The target is a bacterial flavin reductase.

Target sequence: MPFSIADNAVTKAFQNIGNEWALLSAGNEKHFNTMTISWGSLGFIWQQPVITVLVRPQRYTHEFMDEFENFSVSFYDRKYRNALNILGTQSGRDTNKIALSGLTPAFVDGVPTFKDAYLTVIAHRIYRGQMESAGFLIPAVDEEFYPKKDYHTVYFAELVKTVGKNQELVENQ

Starting minibinder: SKLEKYKKMIDDVIKKMDENNEDANSEGSKFLSGFQSILLKALDGKIDPSKLGLTKEEVEELTEYLEFKKARKFLN

Predicted starting complex, target first:
């Protein structure tokens, strides 16, 4: 195959995202945000590996996802679950939550992630879609997940780089 | 069973939070996070599951249940 298939680690991580969770991070060395996610996918679209992530419009990360071309999705061993809980049950300010989490920020080609991750995927946005009520062919799903009508923005992104345990997760520039 | 009582407790806390439009700083959210921390310690061998009235397998199931509910409420 002329295109390199994402390695089995990335495939397994996305297949298991509902149980493993992940951190979605966007920004740069001066200013970045992260949030815990448990939804996402890895597929093959436009003749390449493509990941999807979903962000509600009111989340601070949404602003970063719209401003920055690249983002990361990073995965963690279960010993870091409390850190993911802190980052997913926020009260506003991302900076304080990152310090409370105990995770160590790192950057891959300027894209934020954390040294603690066993796997980081760097992604480049291709397409931005907006879910809306009319798109739900099963109305019960709309009712259950969007009672406040805060439909997810869906980002489709090219898988640019995969970094394993600490190999390229140093603070650089 | 003790497992089912814990699951109902989790459901009741979440239902009350939904009814009151409570956020991550609420007493309910702090309770769920504290309970999750205890379950994670039990899975890691730092707390004996029998102190919760549960087997190890039941702690695994309850942890998964709580994490699924928290992910549904807070993460996405």

All structures here are computed, and the binding outcomes are predictions drawn from their interfaces, not measurements.

## Variant 1: Lys51

Introduce Lys51→Glu into the starting binder and what you get is no real shift in predicted binding. Neither side chain makes a lasting target contact from this loop, which probably explains why reversing the charge matters so little. The starting design remains the running best.

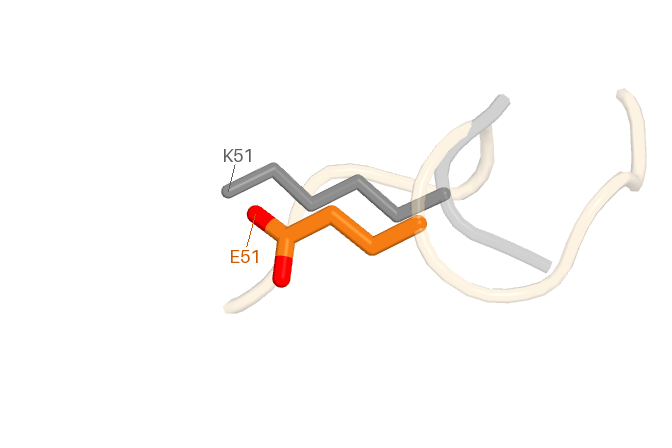
Lys51→Glu, with no target residue close enough to draw; close-ups show old side chains in gray, new ones in orange and target residues in blue. Only one of the repeated predictions is pictured each time, with dashes for its possible hydrogen bonds; only those that persist from model to model count as bonds in the text.

## Variant 2: Lys7

The Lys7→Met substitution is essentially neutral for predicted affinity. This position in the binder's first helix does not engage the target with either residue, so the hydrophobic methionine has no partner to gain. The swap is dropped.

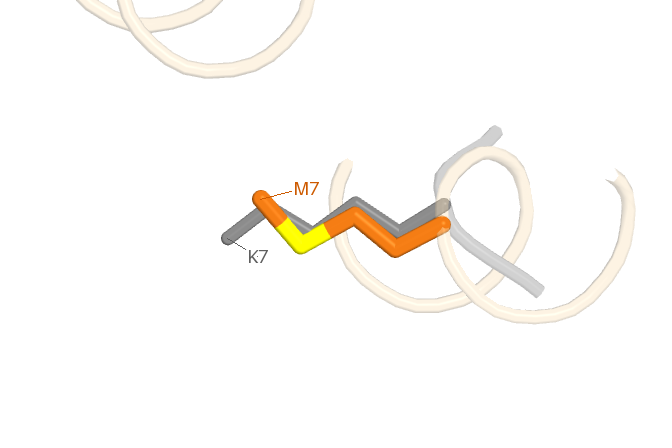
Lys7→Met, with no target residue near enough to show.

## Variant 3: Ala24, Phe74 and Leu75

The predicted outcome for Ala24→Lys/Phe74→Lys/Leu75→Ile, compared with the running best, is a large loss. Binder Ala24, in a loop, and Phe74, in the third helix, originally rest against target Thr89, while Leu75 in the tail meets target Trp21, Thr36 and Gly88. Afterward, the binder cannot be placed reliably. Crowding lysines around Thr89 may be costly, as may isoleucine's branching near the backbone, but the effects cannot be separated.

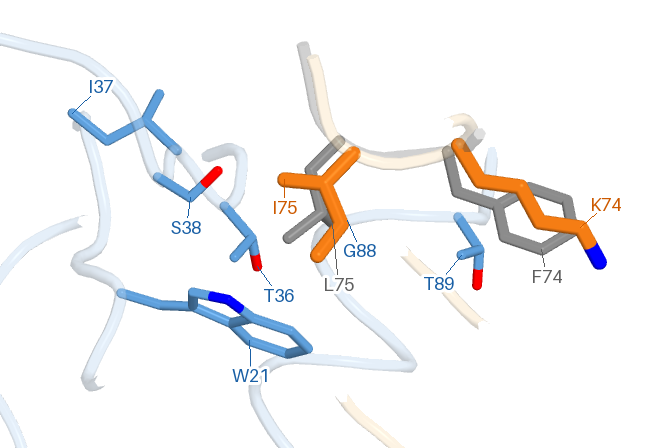
Leu75→Ile and Phe74→Lys, with target Trp21, Thr36, Gly88 and Thr89.

## Variant 4: Asn25, Gln36 and Leu75

Asn25→Asp/Gln36→Leu/Leu75→Phe appears to improve modelled binding greatly. Binder Asp25 hydrogen-bonds to the backbone of target Ser91, which the asparagine only grazed. In the second helix, Leu36 replaces a hydrogen bond to target Asn85 with packing. Phe75 keeps the leucine's partners and adds target Ile37, suggesting that the ring fills this site more completely.

Binder Ser33 also engages target Asn85 and Thr89, and binder Leu40 reaches target Asn82, while binder Ala24 and Glu67 lose some packing. No swap can claim the gain alone, and all three enter the new running best.

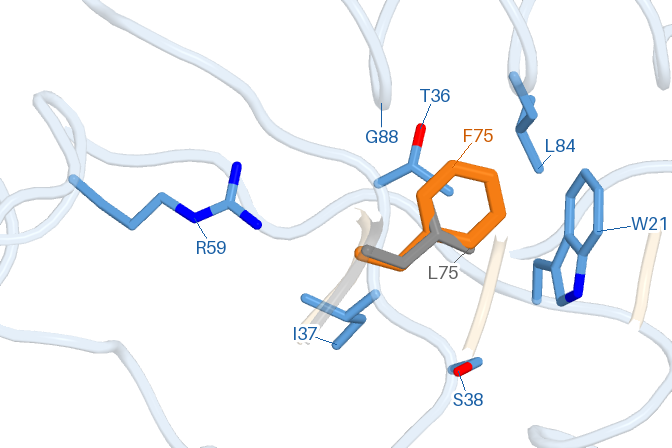
Leu75→Phe, with target Trp21, Thr36, Ile37 and Gly88.

## Variant 5: Glu67, Phe74 and Asn76

Think of Glu67→Leu/Phe74→Met/Asn76→Tyr as a severe downgrade to predicted binding. In the running best, Glu67 on the third helix forms salt bridges with target Arg78 and Arg81, and Phe74's backbone bonds to target Arg59. The terminal Asn76 hydrogen-bonds to target Ser38 and Trp39, and through its backbone to target Arg56 and His152.

The variant yields no trustworthy complex. Leucine cannot form salt bridges and tyrosine may be too bulky for the asparagine's polar niche, though neither explanation is tested alone.

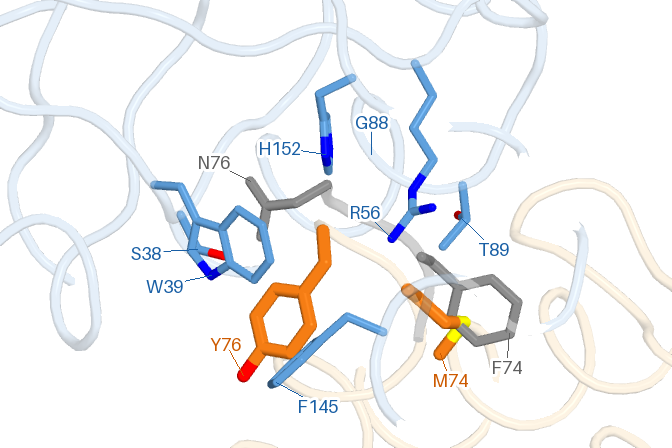
Asn76→Tyr and Phe74→Met, with target Ser38, Trp39, Arg56, Thr89 and His152.

## Variant 6: Leu40, Ala71 and Phe75

Introduce Leu40→Glu/Ala71→Tyr/Phe75→Tyr and predicted binding declines steeply. Binder Leu40, in the second helix, had lain against target Arg81 and Asn82, while binder Ala71 and Phe75 shared target Trp21. Now the binder's position is uncertain. Charge at 40, bulk at 71 or a poorly accommodated hydroxyl at 75 could each contribute.

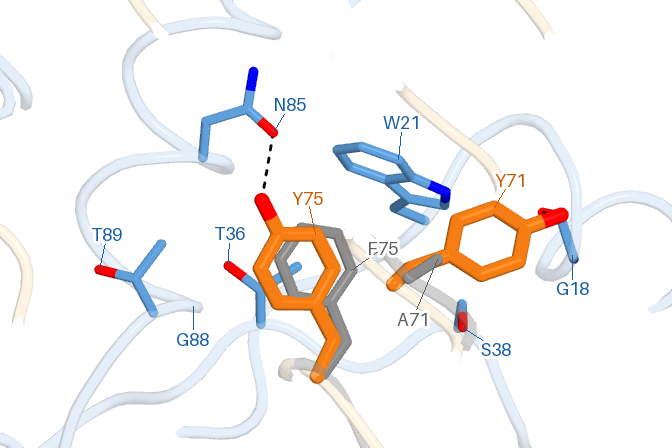
Phe75→Tyr and Ala71→Tyr, with target Trp21, Thr36, Asn85 and Gly88.

## Variant 7: Leu40

The Leu40→His substitution sharply reduces predicted affinity. Histidine still meets target Arg81 but loses Asn82, and binder Ser33 lets go of target Asn85 and Thr89. Because this swap stands alone, it shows that position 40 matters. Leucine probably seats the second helix against the nonpolar stretches of the target's side chains better than a polar residue can, so it stays.

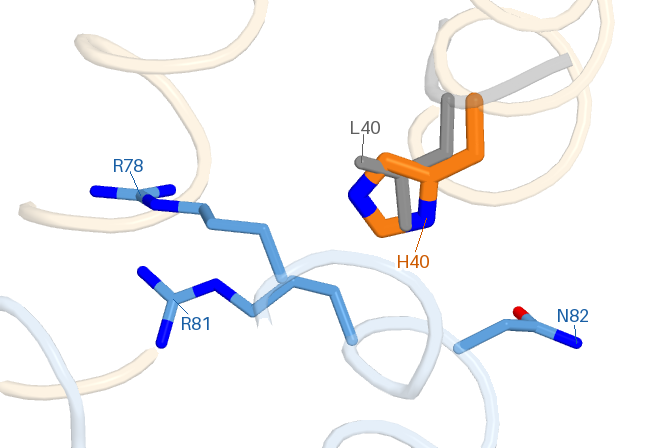
Leu40→His, with target Arg78, Arg81 and Asn82.

## Variant 8: Asp25 and Arg72

Against the running best, the predicted outcome for Asp25→Lys/Arg72→Tyr is a wash. Lys25 gives up the bond to target Ser91. On the third helix, Tyr72 trades arginine's salt bridge with target Glu144 for a hydrogen bond and adds packing with target Phe145. Binder Glu67 also regains packing with target Arg81. Either both positions are tolerant or the effects cancel, and neither swap is kept.

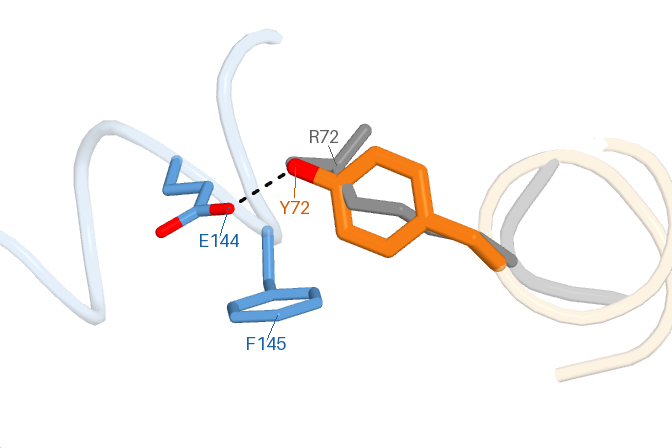
Arg72→Tyr, with target Glu144 and Phe145.

## Variant 9: Leu43

Leu43→Glu appears to have little effect on modelled binding. The leucine, in the second helix, only brushes target Arg78, whereas glutamate forms a salt bridge with it. An exposed charge pair often gains little over leaving both partners in water, which may be why the running best stays unchanged.

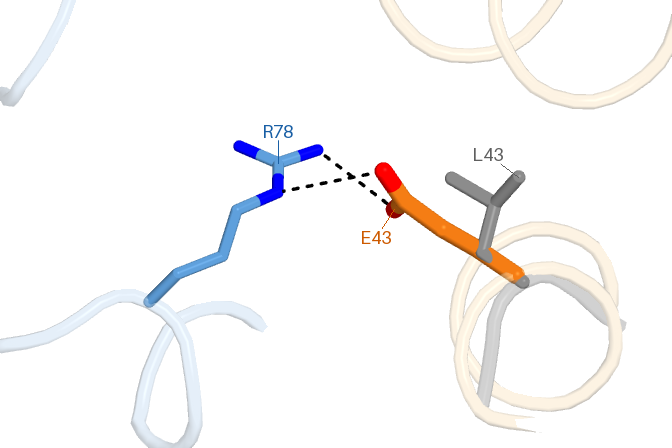
Leu43→Glu, with target Arg78.

## Variant 10: Ala71

Think of Ala71→Tyr, this time alone, as a downgrade to predicted binding. Alanine tucks the third helix against target Trp21, but tyrosine loses that contact and only skims target Asn85. New bonds from binder Asn21 and Asp23 to target Lys148, and binder Ser33 to target Thr89, do not compensate. The ring probably lacks room, which may also have contributed in variant 6.

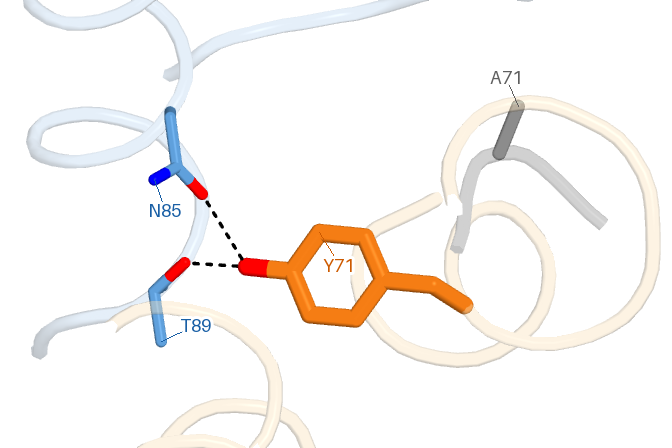
Ala71→Tyr, with the old binder laid onto the new pose, beside target Asn85 and Thr89.

## Variant 11: Glu22, Ala24 and Leu36

Introduce Glu22→Met/Ala24→Val/Leu36→Val and what you get is weaker predicted binding. Met22 loses the glutamate's faint contact with target Lys148. Val24 settles against target Thr89 and Gln90, and binder Asp25 gains contacts along the same loop.

Val36 still meets target Asn85, but binder Ser33 loses its hold on target Asn85 and Thr89, and binder Lys70 its bond to Asn85. Valine is shorter than leucine and less suited to helices, so position 36 is a plausible but unproven cause. The set is dropped.

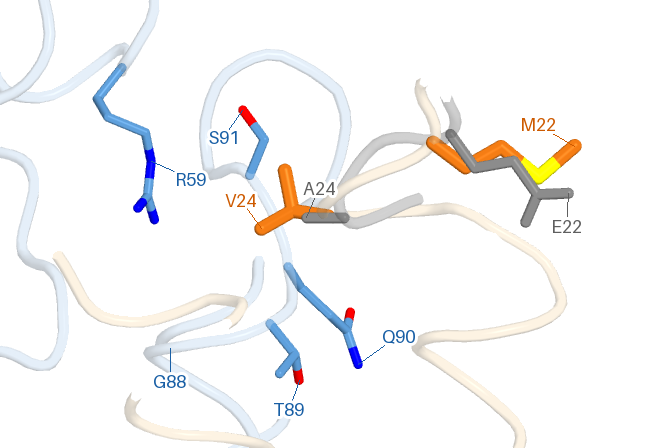
Ala24→Val and Glu22→Met, with target Arg59, Thr89, Gln90 and Ser91.

## Variant 12: Asp25

The Asp25→Glu substitution leaves predicted affinity about level. The longer side chain rests against target Ser91 instead of bonding to its backbone. That hydrogen bond therefore seems replaceable, although the running best retains aspartate.

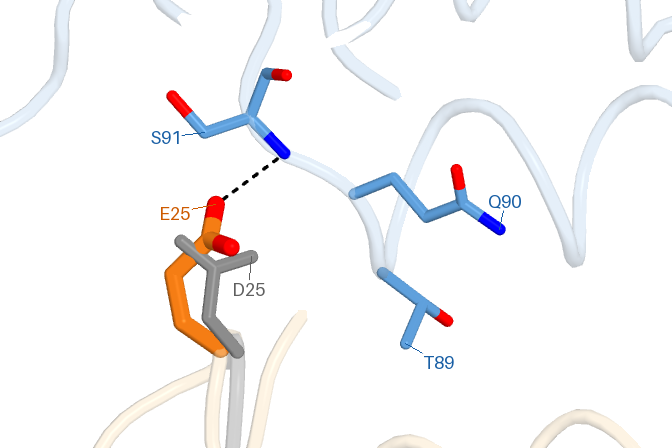
Asp25→Glu, with target Thr89, Gln90 and Ser91.

## Variant 13: Lys70

The predicted outcome for Lys70→Ile, measured against the running best, is a gain. Lysine, on the third helix, hydrogen-bonds to target Asn85 and Thr89, which isoleucine only lightly contacts. Meanwhile binder Ser33 gains a hydrogen bond to target Thr89, Asp23 a salt bridge with target Arg59, and Asp25 packing with target Ser91.

Removing a long, charged side chain may let its neighbors settle more closely, outweighing its own bonds. Ile70 joins the running best.

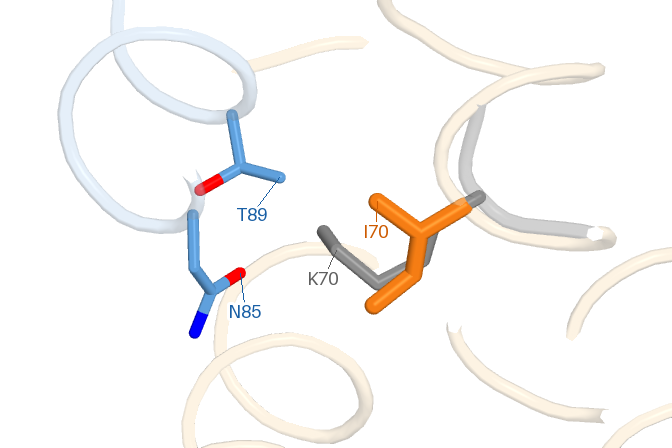
Lys70→Ile, with target Asn85 and Thr89.

## Variant 14: Ala71, Phe74 and Phe75

Ala71→Asp/Phe74→Pro/Phe75→Thr appears to impair modelled binding severely. These binder residues had covered target Trp21, Thr89 and the patch between them, and without them no dependable placement emerges. Aspartate brings charge to the tryptophan, proline tends to break helices, and threonine is far smaller than phenylalanine. Any of these could be responsible.

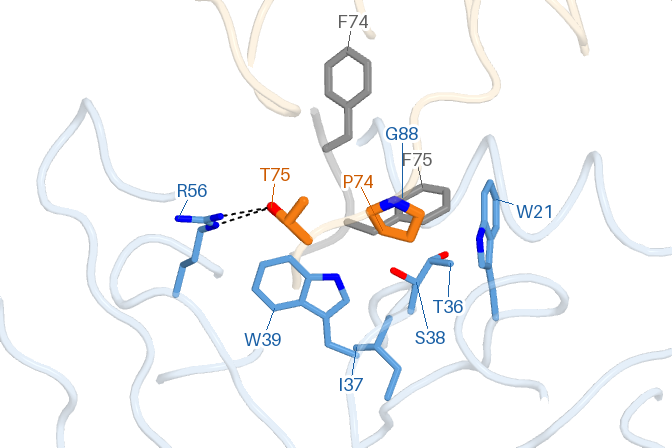
Phe75→Thr and Phe74→Pro, with target Trp21, Thr36, Ile37 and Gly88.

## Variant 15: Asp25 and Phe75

Think of Asp25→Ser/Phe75→Val as a step down in predicted binding. Ser25 loses packing with target Gln90 and Ser91 but keeps the bond to Ser91's backbone, and both it and binder Ser29 gain bonds to target Thr89's backbone. Val75 touches target Thr36, Ile37 and Ser38 but no longer reaches Trp21 or Gly88. Given the earlier tolerance at position 25, the missing ring is the likelier cause.

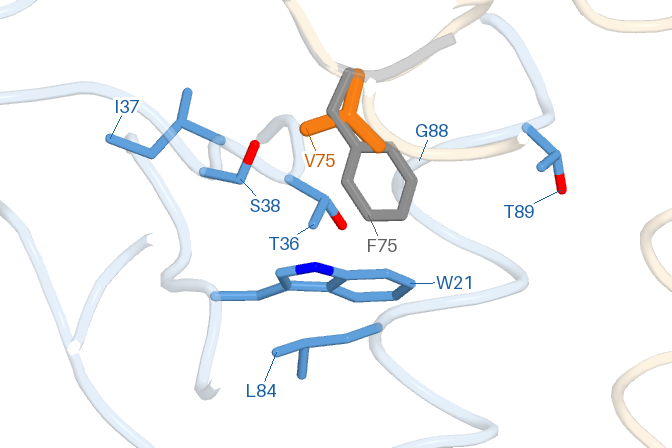
Phe75→Val, with target Trp21, Thr36, Ile37, Ser38 and Gly88.

## Variant 16: Asp25 and Ile70

Introduce Asp25→Asn/Ile70→Lys and predicted binding declines. Asn25 leaves target Gln90 and Ser91 for a hydrogen bond with target Asp94. Lys70 recovers its bonds to target Asn85 and Thr89, but binder Asp23 loses target Arg59, and binder Ser33 and Phe74 each lose a contact with Thr89. This largely mirrors variant 13 and points to the lysine, though Asn25 may contribute.

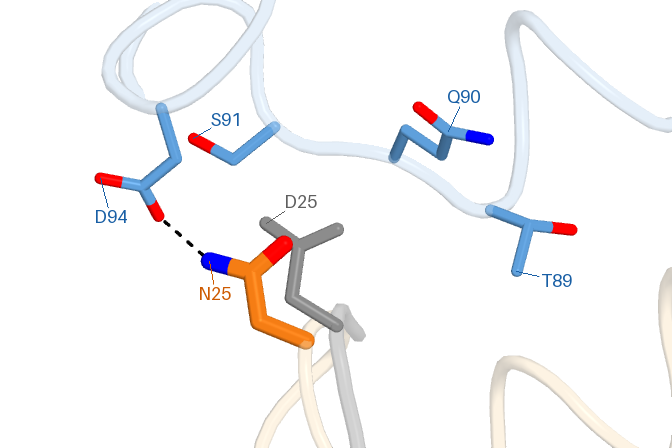
Asp25→Asn, with target Gln90, Ser91 and Asp94.

## Variant 17: Ala24 and Ser29

The Ala24→Val/Ser29→Ala pair enhances predicted affinity. Where binder Ala24 met only target Gln90, valine spans Thr89, Gln90 and Ser91. Binder Asp25 gains a backbone-to-backbone bond with target Thr89, and binder Asp18's backbone bonds to target Lys148. Ala29, like the serine, only grazes Thr89 but may stabilize the second helix.

Valine also added contacts in variant 11, so that loss may have come from its companions, although it is never tested alone. Both swaps are carried forward.

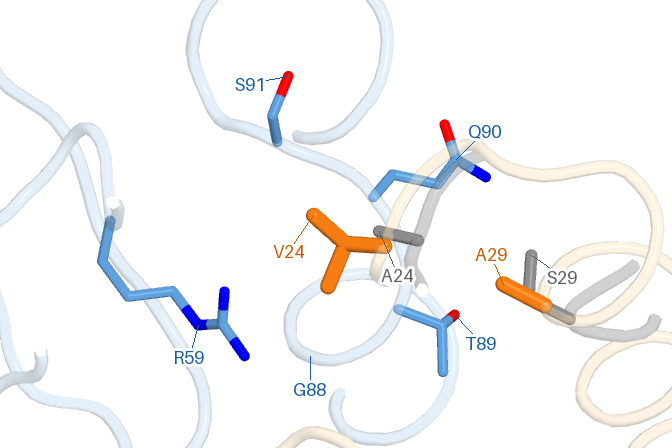
Ala24→Val and Ser29→Ala, with target Arg59, Thr89, Gln90 and Ser91.

## What the target wants

Variant 17 is the best design overall, with a confidently modelled interface and far better predicted binding than the start. It carries Ala24→Val/Asn25→Asp/Ser29→Ala/Gln36→Leu/Lys70→Ile/Leu75→Phe.

Final sequence: SKLEKYKKMIDDVIKKMDENNEDVDSEGAKFLSGFLSILLKALDGKIDPSKLGLTKEEVEELTEYLEFKIARKFFN

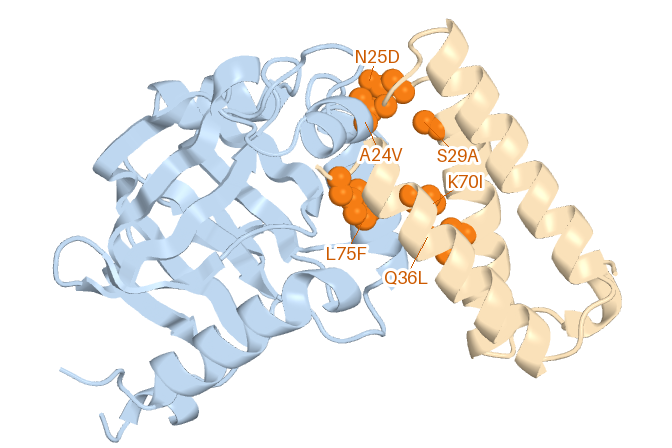
The final complex, with the target in pale blue, the binder in pale orange and side chains that differ from the start as orange spheres.

The predictions favor a close, largely nonpolar fit around target Trp21, with a small residue at binder position 71 and phenylalanine at 75. Along the target helix bearing Arg81, Asn82 and Asn85, they favor leucines at binder positions 36 and 40. Near target Thr89 they prefer isoleucine to lysine at 70, with valine at 24 and alanine at 29 supported as a pair.

Binder Glu67 pairs with target Arg78 and Arg81, Phe74 covers target Thr89, and Asn76 bonds around target Ser38 and Trp39. All look worth keeping, though they were changed only in groups. Binder positions 7, 43 and 51 tolerate the swaps tried, as 25 and 72 may.

The predictions disfavor polar residues at 40, bulk at 71, and probably small or branched residues at 75. They also caution against adding hydrogen bonds or salt bridges at the expense of the surrounding fit.